# Side-chain swaps in a nanobody against a flavin reductase

A glutamate stands out on one strand of the flavin reductase from Micrococcales, placing a negative charge beside a patch of leucine and valine. The starting nanobody was modelled against this surface with all three of its binding loops, CDR1 to CDR3, in contact. Binding was never measured, and every structure and outcome described here is a computed prediction.

Target sequence: MTDASPENRETISEIFKEIFGHHPAGVAIITATDEEGPVGLTASSVSSISADPAILGFSLAARRGSAAHIADADTYLVHLLDAENVELAKTFATHGAPRFGDVMNWETLPTGEPLLTDVSRVLRCRTLTQAQAGPALVFTAEVIEAARNDDPGTPLVYHRRAFHSLGEHSYII

Starting nanobody: QLQLVESGGGLVQAGGSMRLSCAASRNVLIFWMGWHRQAPGKQRELVAKISSRRTNYADSVKGRFTISRDNTKNTVYLQMNSLKVEDTAVYYCAAYVFTSLRYYWGQGTQVTVSS

Modelled complex:
């Protein structure tokens, strides 16, 4: 374990980013709404916590912008992305990129949440716990409804700042 | 399994009115409900659909047909006024269901407009 040295050294933060950059992650988009309209952001921190009861966890790096609105929402949608959703993932990870409106396929659920209709796996969630971890917020959330279609898609993976798709040649026997 | 139960079809004279209704058999989250129709020898076409965000109508029915929805009963209605012979078709209820992310279809109800 490297401790911070006085000069020309990698901080533990820089080493942390490098190590986690090599740790592959699934990709999700979290959407919510309020009086000012729909919001969303791309997250790679979504984890399953419990199957029964159905609970997931995620973190938001700071309480700003879309993250603030999601943190305050009563309910929200967690979209678990497939490889064909990579452009959505990039859009919701890019500050200032145009979202919703007529630039993507989406609808409002009767319960208010914005659904990205090109995504084949979606979880409707309500927060169970919220805690601050430095600048970040950490959530556990109850899954109150789950959605999937018959097309599972191919997995989308984030690794080393790039998007990847799993396929038959990545299969380990 | 989810079923869509249609009612209200039948025979009507041109210029008349008819109301269709369609109810989902289960209390599920539906974000689009609507109606399509298929005339003999033609492709199925959208007539009207409704979500929390908007309504959509085919150009051929604008101003004559009105779609409405009762979310508490998962029921959609189509009020058809000033009916024309060209409106003769089988009318299919459709619902886009959140949990399956797909459309479900009713069995259809015949609407016949006589001159």
């Amino acid at each position: 374990m490297t401790d911070a040295s006085p000069e020309n050294r990698e901080t533990i933060s820089e080493i942390f980013k490098e190590i986690f950059g090599h740790h592959p992650a699934g990709v999700a988009i979290i959407t919510a709404t309020d009086e000012e309209g729909p919001v969303g952001l791309t997250a790679s921190s979504v984890s399953s916590i419990s199957a029964d009861p159905a609970i997931l966890g995620f973190s938001l790096a700071a309480r700003r912008g879309s993250a603030a609105h999601i943190a305050d929402a009563d309910t929200y949608l967690v979209h678990l992305l497939d490889a064909e959703n990579v452009e959505l993932a990039k859009t919701f990870a890019t500050h200032g990129a145009p979202r919703f409106g007529d630039v993507m396929n989406w609808e409002t659920l009767p319960t208010g949440e914005p659904l990205l209709t090109d995504v084949s796996r979606v979880l409707r969630c309500r927060t169970l716990t919220q805690a601050q971890a430095g600048p970040a917020l950490v959530f556990t959330a109850e899954v109150i409804e789950a959605a999937r279609n018959d097309d599972p898609g191919t997995p989308l993976v984030y690794h080393r700042r790039a998007f990847h798709s799993l396929g038959e040649h990545s299969y380990i026997i | 399994q989810l079923q869509l139960v249609e009612s209200g079809g039948g025979l009507v004279q041109a210029g008349g009115s008819m109301r269709l209704s369609c109810a989902a058999s289960r209390n599920v989250l539906i974000f689009w409900m609507g109606w399509h129709r298929q005339a003999p020898g033609k492709q199925r076409e959208l007539v009207a659909k409704i979500s929390s965000r908007r309504t959509n109508y085919a150009d051929s029915v604008k101003g004559r047909f009105t779609i409405s929805r009762d979310n508490t009963k998962n029921t959609v209605y189509l009020q058809m006024n000033s009916l024309k012979v060209e409106d003769t078709a089988v009318y299919y209820c459709a619902a886009y269901v959140f949990t399956s992310l797909r459309y479900y279809w009713g069995q259809g109800t015949q609407v016949t407009v006589s001159s």

Residues are numbered sequentially along each chain, not by an antibody scheme. Each variant carried one swap and was compared with the baseline, the best design up to that point.

## F to N at position 98

Swapping F to N at position 98 was predicted to diminish binding greatly. This CDR3 phenylalanine had rested against target L109, L115, V122, R124, E145 and A147, whereas the variant could not be placed reliably. A small polar amide probably could not cover so broad and largely nonpolar a surface.

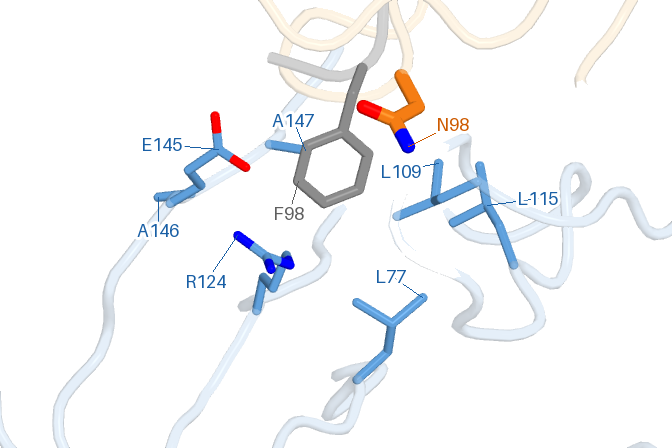
F (gray) to N (orange) at position 98, overlaid on the baseline pose, with target residues including L109, L115, R124 and A147 in blue. Dashes in these pictures mark polar contacts in a single prediction; the text goes by what most predictions agree on, which may be fewer bonds.

## T to L at position 99

The variant with T to L at position 99 ranked far lower. The threonine, also in CDR3, had formed a backbone-to-backbone hydrogen bond with target R148, and leucine left no dependable binding arrangement. Either residue can supply those backbone atoms, so the contact alone does not explain the loss.

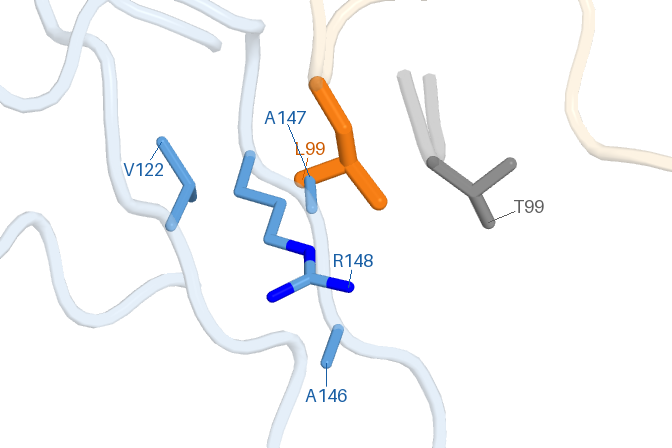
T to L at position 99, overlaid on the baseline pose beside target V122, A146, A147 and R148.

## R to Y at position 102

Predicted affinity decreased with R to Y at position 102. The arginine had linked CDR3 to target D150 through a salt bridge, which uncharged tyrosine cannot form. The variant's placement was uncertain, but losing that attraction is a plausible cause.

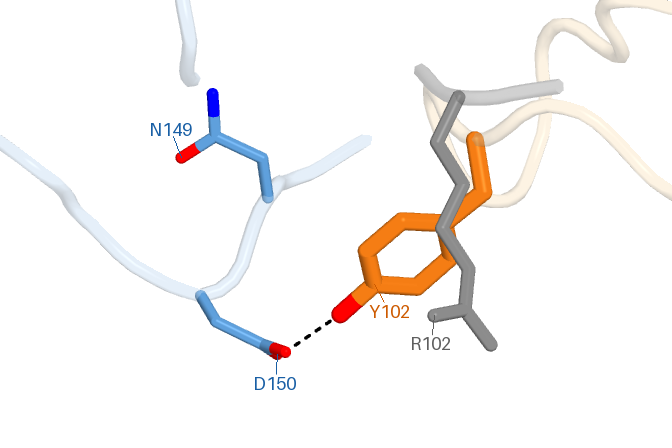
R to Y at position 102, near target N149 and D150.

## L to D at position 101

Changing L to D at position 101 was predicted to be severely damaging. The CDR3 leucine had lain against target S120, A147 and R148, and no convincing complex emerged with aspartate. Despite the nearby arginine, this spot seemed to call for nonpolar packing, perhaps because a carboxylate is costly to strip of water.

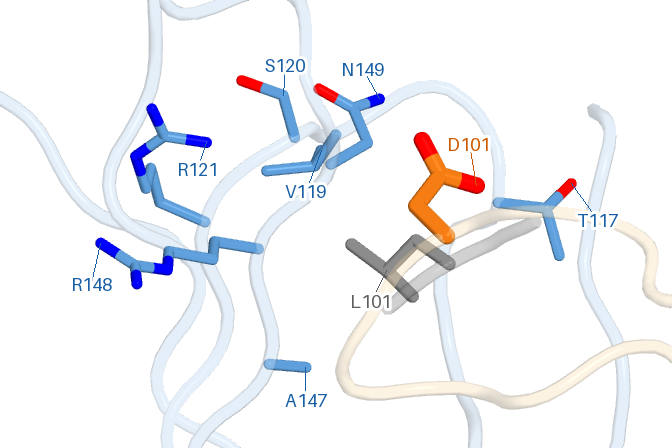
L to D at position 101, superimposed on the baseline pose, with target residues including S120, A147 and R148.

## R to L at position 53

With R to L at position 53, the nanobody underperformed in silico. This CDR2 arginine had hydrogen-bonded to the backbone of target G101 and W106 while leaning on W106 and T108. The variant had no well-defined placement, possibly because a leucine side chain cannot donate hydrogen bonds.

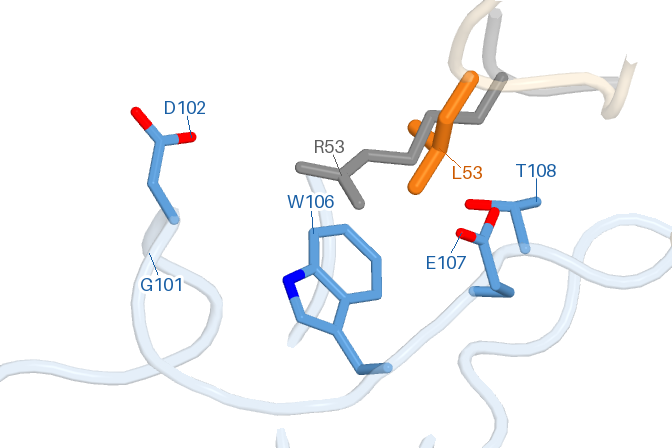
R to L at position 53, with target G101, D102, W106, E107 and T108.

## F to N at position 31

The swap of F to N at position 31 ranked lower than the baseline. From CDR1, the ring had contacted target E107, L109, L115 and T117. No trustworthy contacts could be assigned to asparagine, whose polar amide was presumably a poor partner for the two leucines.

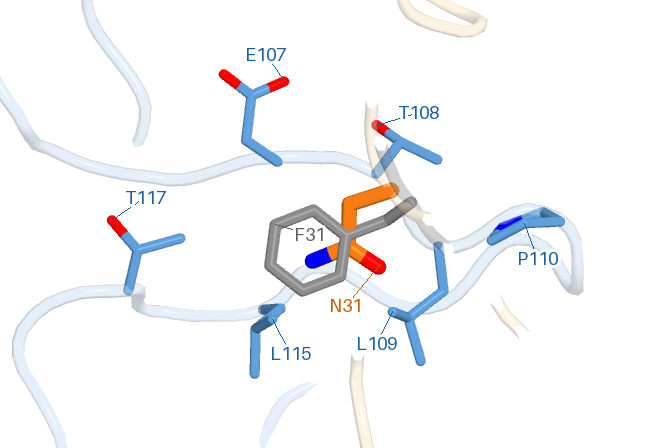
F to N at position 31, facing target residues including E107, L109, L115 and T117.

## T to M at position 99

Replacing T with M at position 99 was predicted to diminish binding. The complex became too uncertain to show whether the backbone hydrogen bond to target R148 survived. Taken with the leucine result, this suggested that compact, β-branched threonine helped hold the loop in a shape suited to that bond.

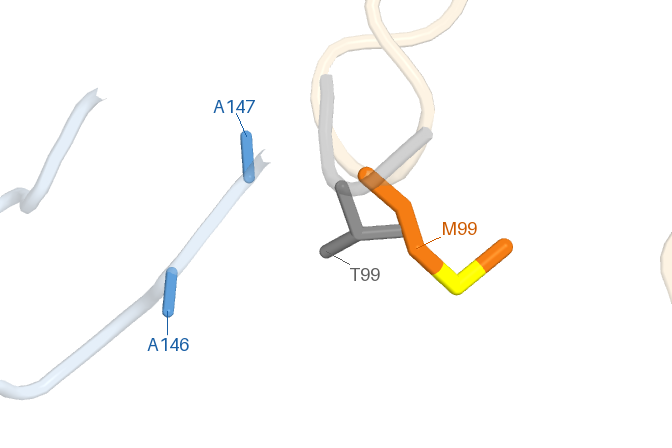
T to M at position 99, beside target A146 and A147.

## S to V at position 52

Predicted affinity increased greatly with S to V at position 52, and this variant became the baseline. The CDR2 serine had only grazed target T108, L109 and P110, whereas valine settled against T108. A somewhat larger side chain probably closed a gap that serine had left open.

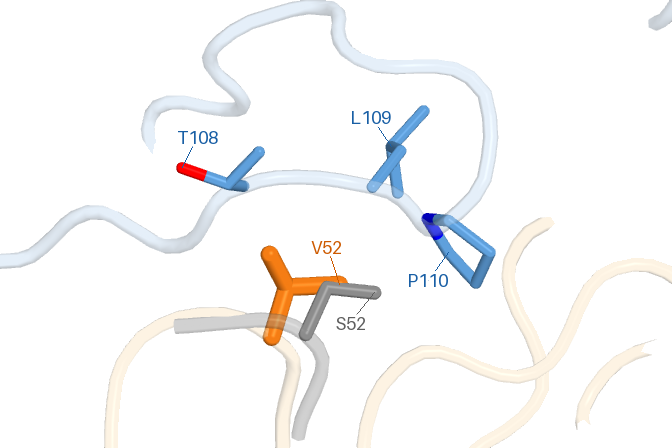
S to V at position 52, next to target T108, L109 and P110.

## S to F at position 51

The variant with S to F at position 51 ranked far below the new baseline. Serine had hydrogen-bonded to target E107, the glutamate beside the nonpolar patch, and phenylalanine yielded no credible docking. The ring lacks a hydroxyl and may also have crowded this part of CDR2.

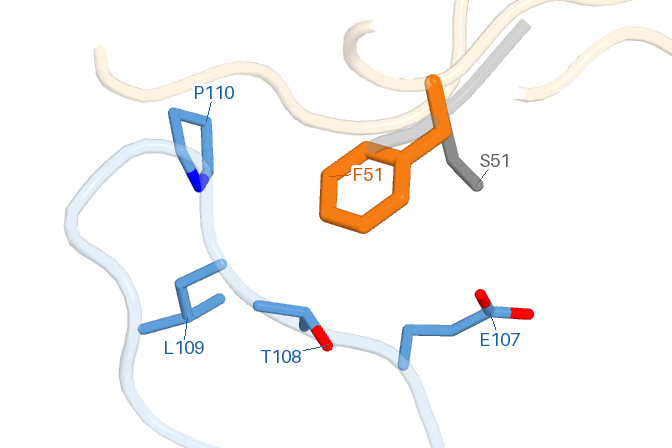
S to F at position 51, alongside target E107, T108, L109 and P110.

## V to Q at position 52

Exchanging V for Q at position 52 was predicted to be tolerated, ranking about level, and the baseline kept valine. Glutamine preserved the contact with target T108 and also reached P110. Since polar and nonpolar residues served about equally, filling the space appeared to matter more than hydrophobicity.

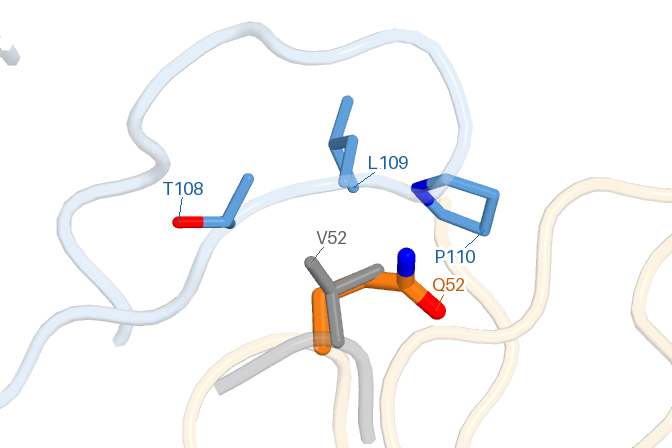
V to Q at position 52, next to target T108, L109 and P110.

## R to G at position 54

A swap of R to G at position 54 underperformed in silico. The arginine had formed a salt bridge with target E107, while glycine made no lasting contact with the target. The missing charge pair was a likely cause, although glycine may also have loosened CDR2.

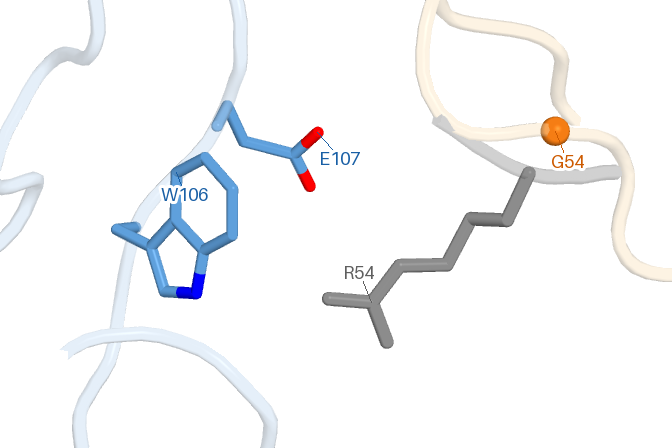
R to G at position 54, near target W106 and E107.

## L to E at position 101

Predicted affinity decreased sharply with L to E at position 101. In this baseline the leucine touched target S120, A147, R148 and N149, but the glutamate variant could not be positioned with any certainty. An acid longer than aspartate thus fared badly too, supporting the inference that negative charge did not suit this spot.

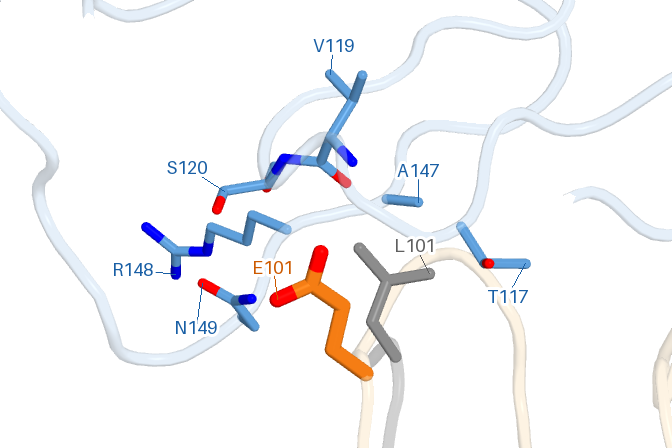
L to E at position 101, overlaid on the baseline pose, with target residues including S120, A147, R148 and N149.

## F to N at position 31, alongside V52

Repeated on the baseline carrying V52, F to N at position 31 again ranked lower. Of the ring's contacts with target E107, L109, L115 and T117, asparagine retained only L109. The neighbouring binder residue W32 also lost its hydrogen bond to E107, suggesting that the disturbance spread along CDR1.

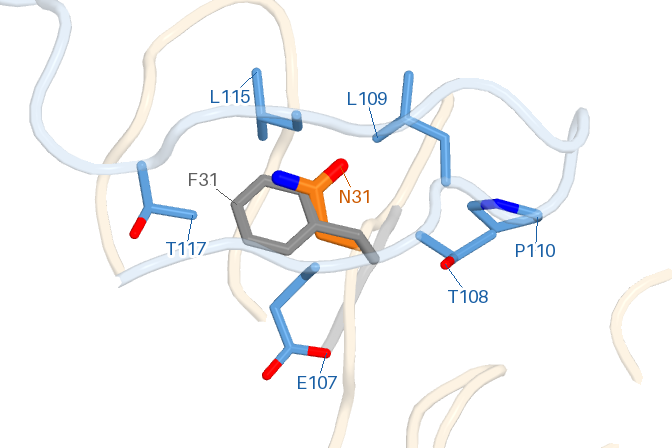
F to N at position 31, with target residues including E107, L109, L115 and T117.

## R to K at position 53

The change of R to K at position 53 was predicted to be highly damaging. Here arginine had hydrogen-bonded to the backbone of target W106 and lain along W106, E107 and T108, whereas lysine merely brushed W106 and T108. Positive charge alone was apparently insufficient, and the leucine and lysine results together pointed to arginine's flat, hydrogen-bonding guanidinium group.

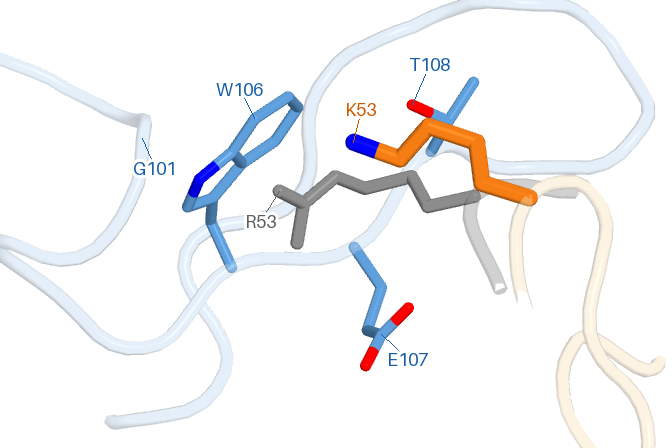
R to K at position 53, with target G101, W106, E107 and T108.

## F to V at position 31

Swapping F to V at position 31 was predicted to boost binding, and the swap was carried forward. Valine kept the contacts with target E107 and L115 and gave up L109 and T117, while binder L29 gained a contact with target T111. A compact nonpolar residue may have let CDR1 sit more snugly while preserving packing that asparagine could not.

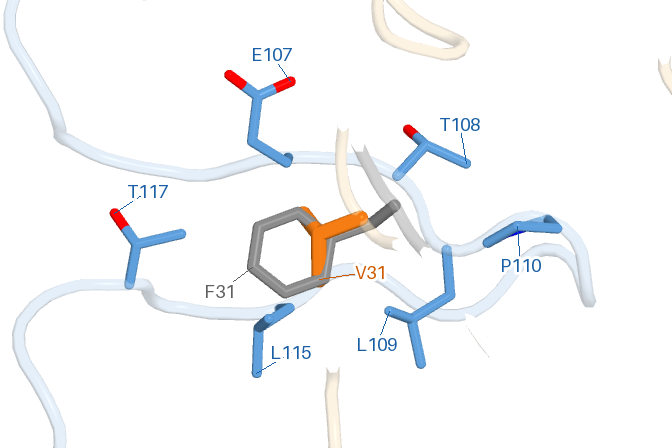
F to V at position 31, facing target residues including E107, L109, L115 and T117.

## S to V at position 52 with F to V at position 31

The best design overall combined these two swaps. It ranked far higher than the starting nanobody, and its interface was predicted with confidence.

Final nanobody: QLQLVESGGGLVQAGGSMRLSCAASRNVLIVWMGWHRQAPGKQRELVAKISVRRTNYADSVKGRFTISRDNTKNTVYLQMNSLKVEDTAVYYCAAYVFTSLRYYWGQGTQVTVSS

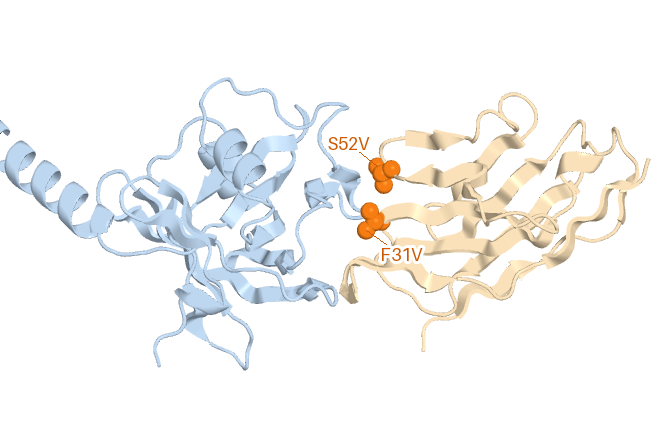
The whole final complex, with the target in pale blue, the binder in pale orange and the side chains that differ from the start as orange spheres.

## What the predictions favored

In the binder's CDR3, the predictions favored a large nonpolar side chain, F98, over the target patch around L109, L115 and V122. They also favored L101 against target S120 and A147 to N149, and a compact T99 pairing its backbone with target R148. In CDR2, they preferred a small hydrogen-bonding S51 at target E107, enough bulk at position 52 (valine or glutamine) to meet target T108, and arginine at position 53 for the backbone of target W106. In CDR1, a small nonpolar residue did best at position 31. Binder R54 and R102 also appeared worth keeping, although their salt bridges were not among the final design's modelled contacts.

The swaps to avoid in the binder, on these predictions, were asparagine at 31 or 98, an acid at 101, leucine or methionine at 99, a bulky ring at 51, and removal of the arginine at 53, 54 or 102. At position 53, even lysine was no substitute.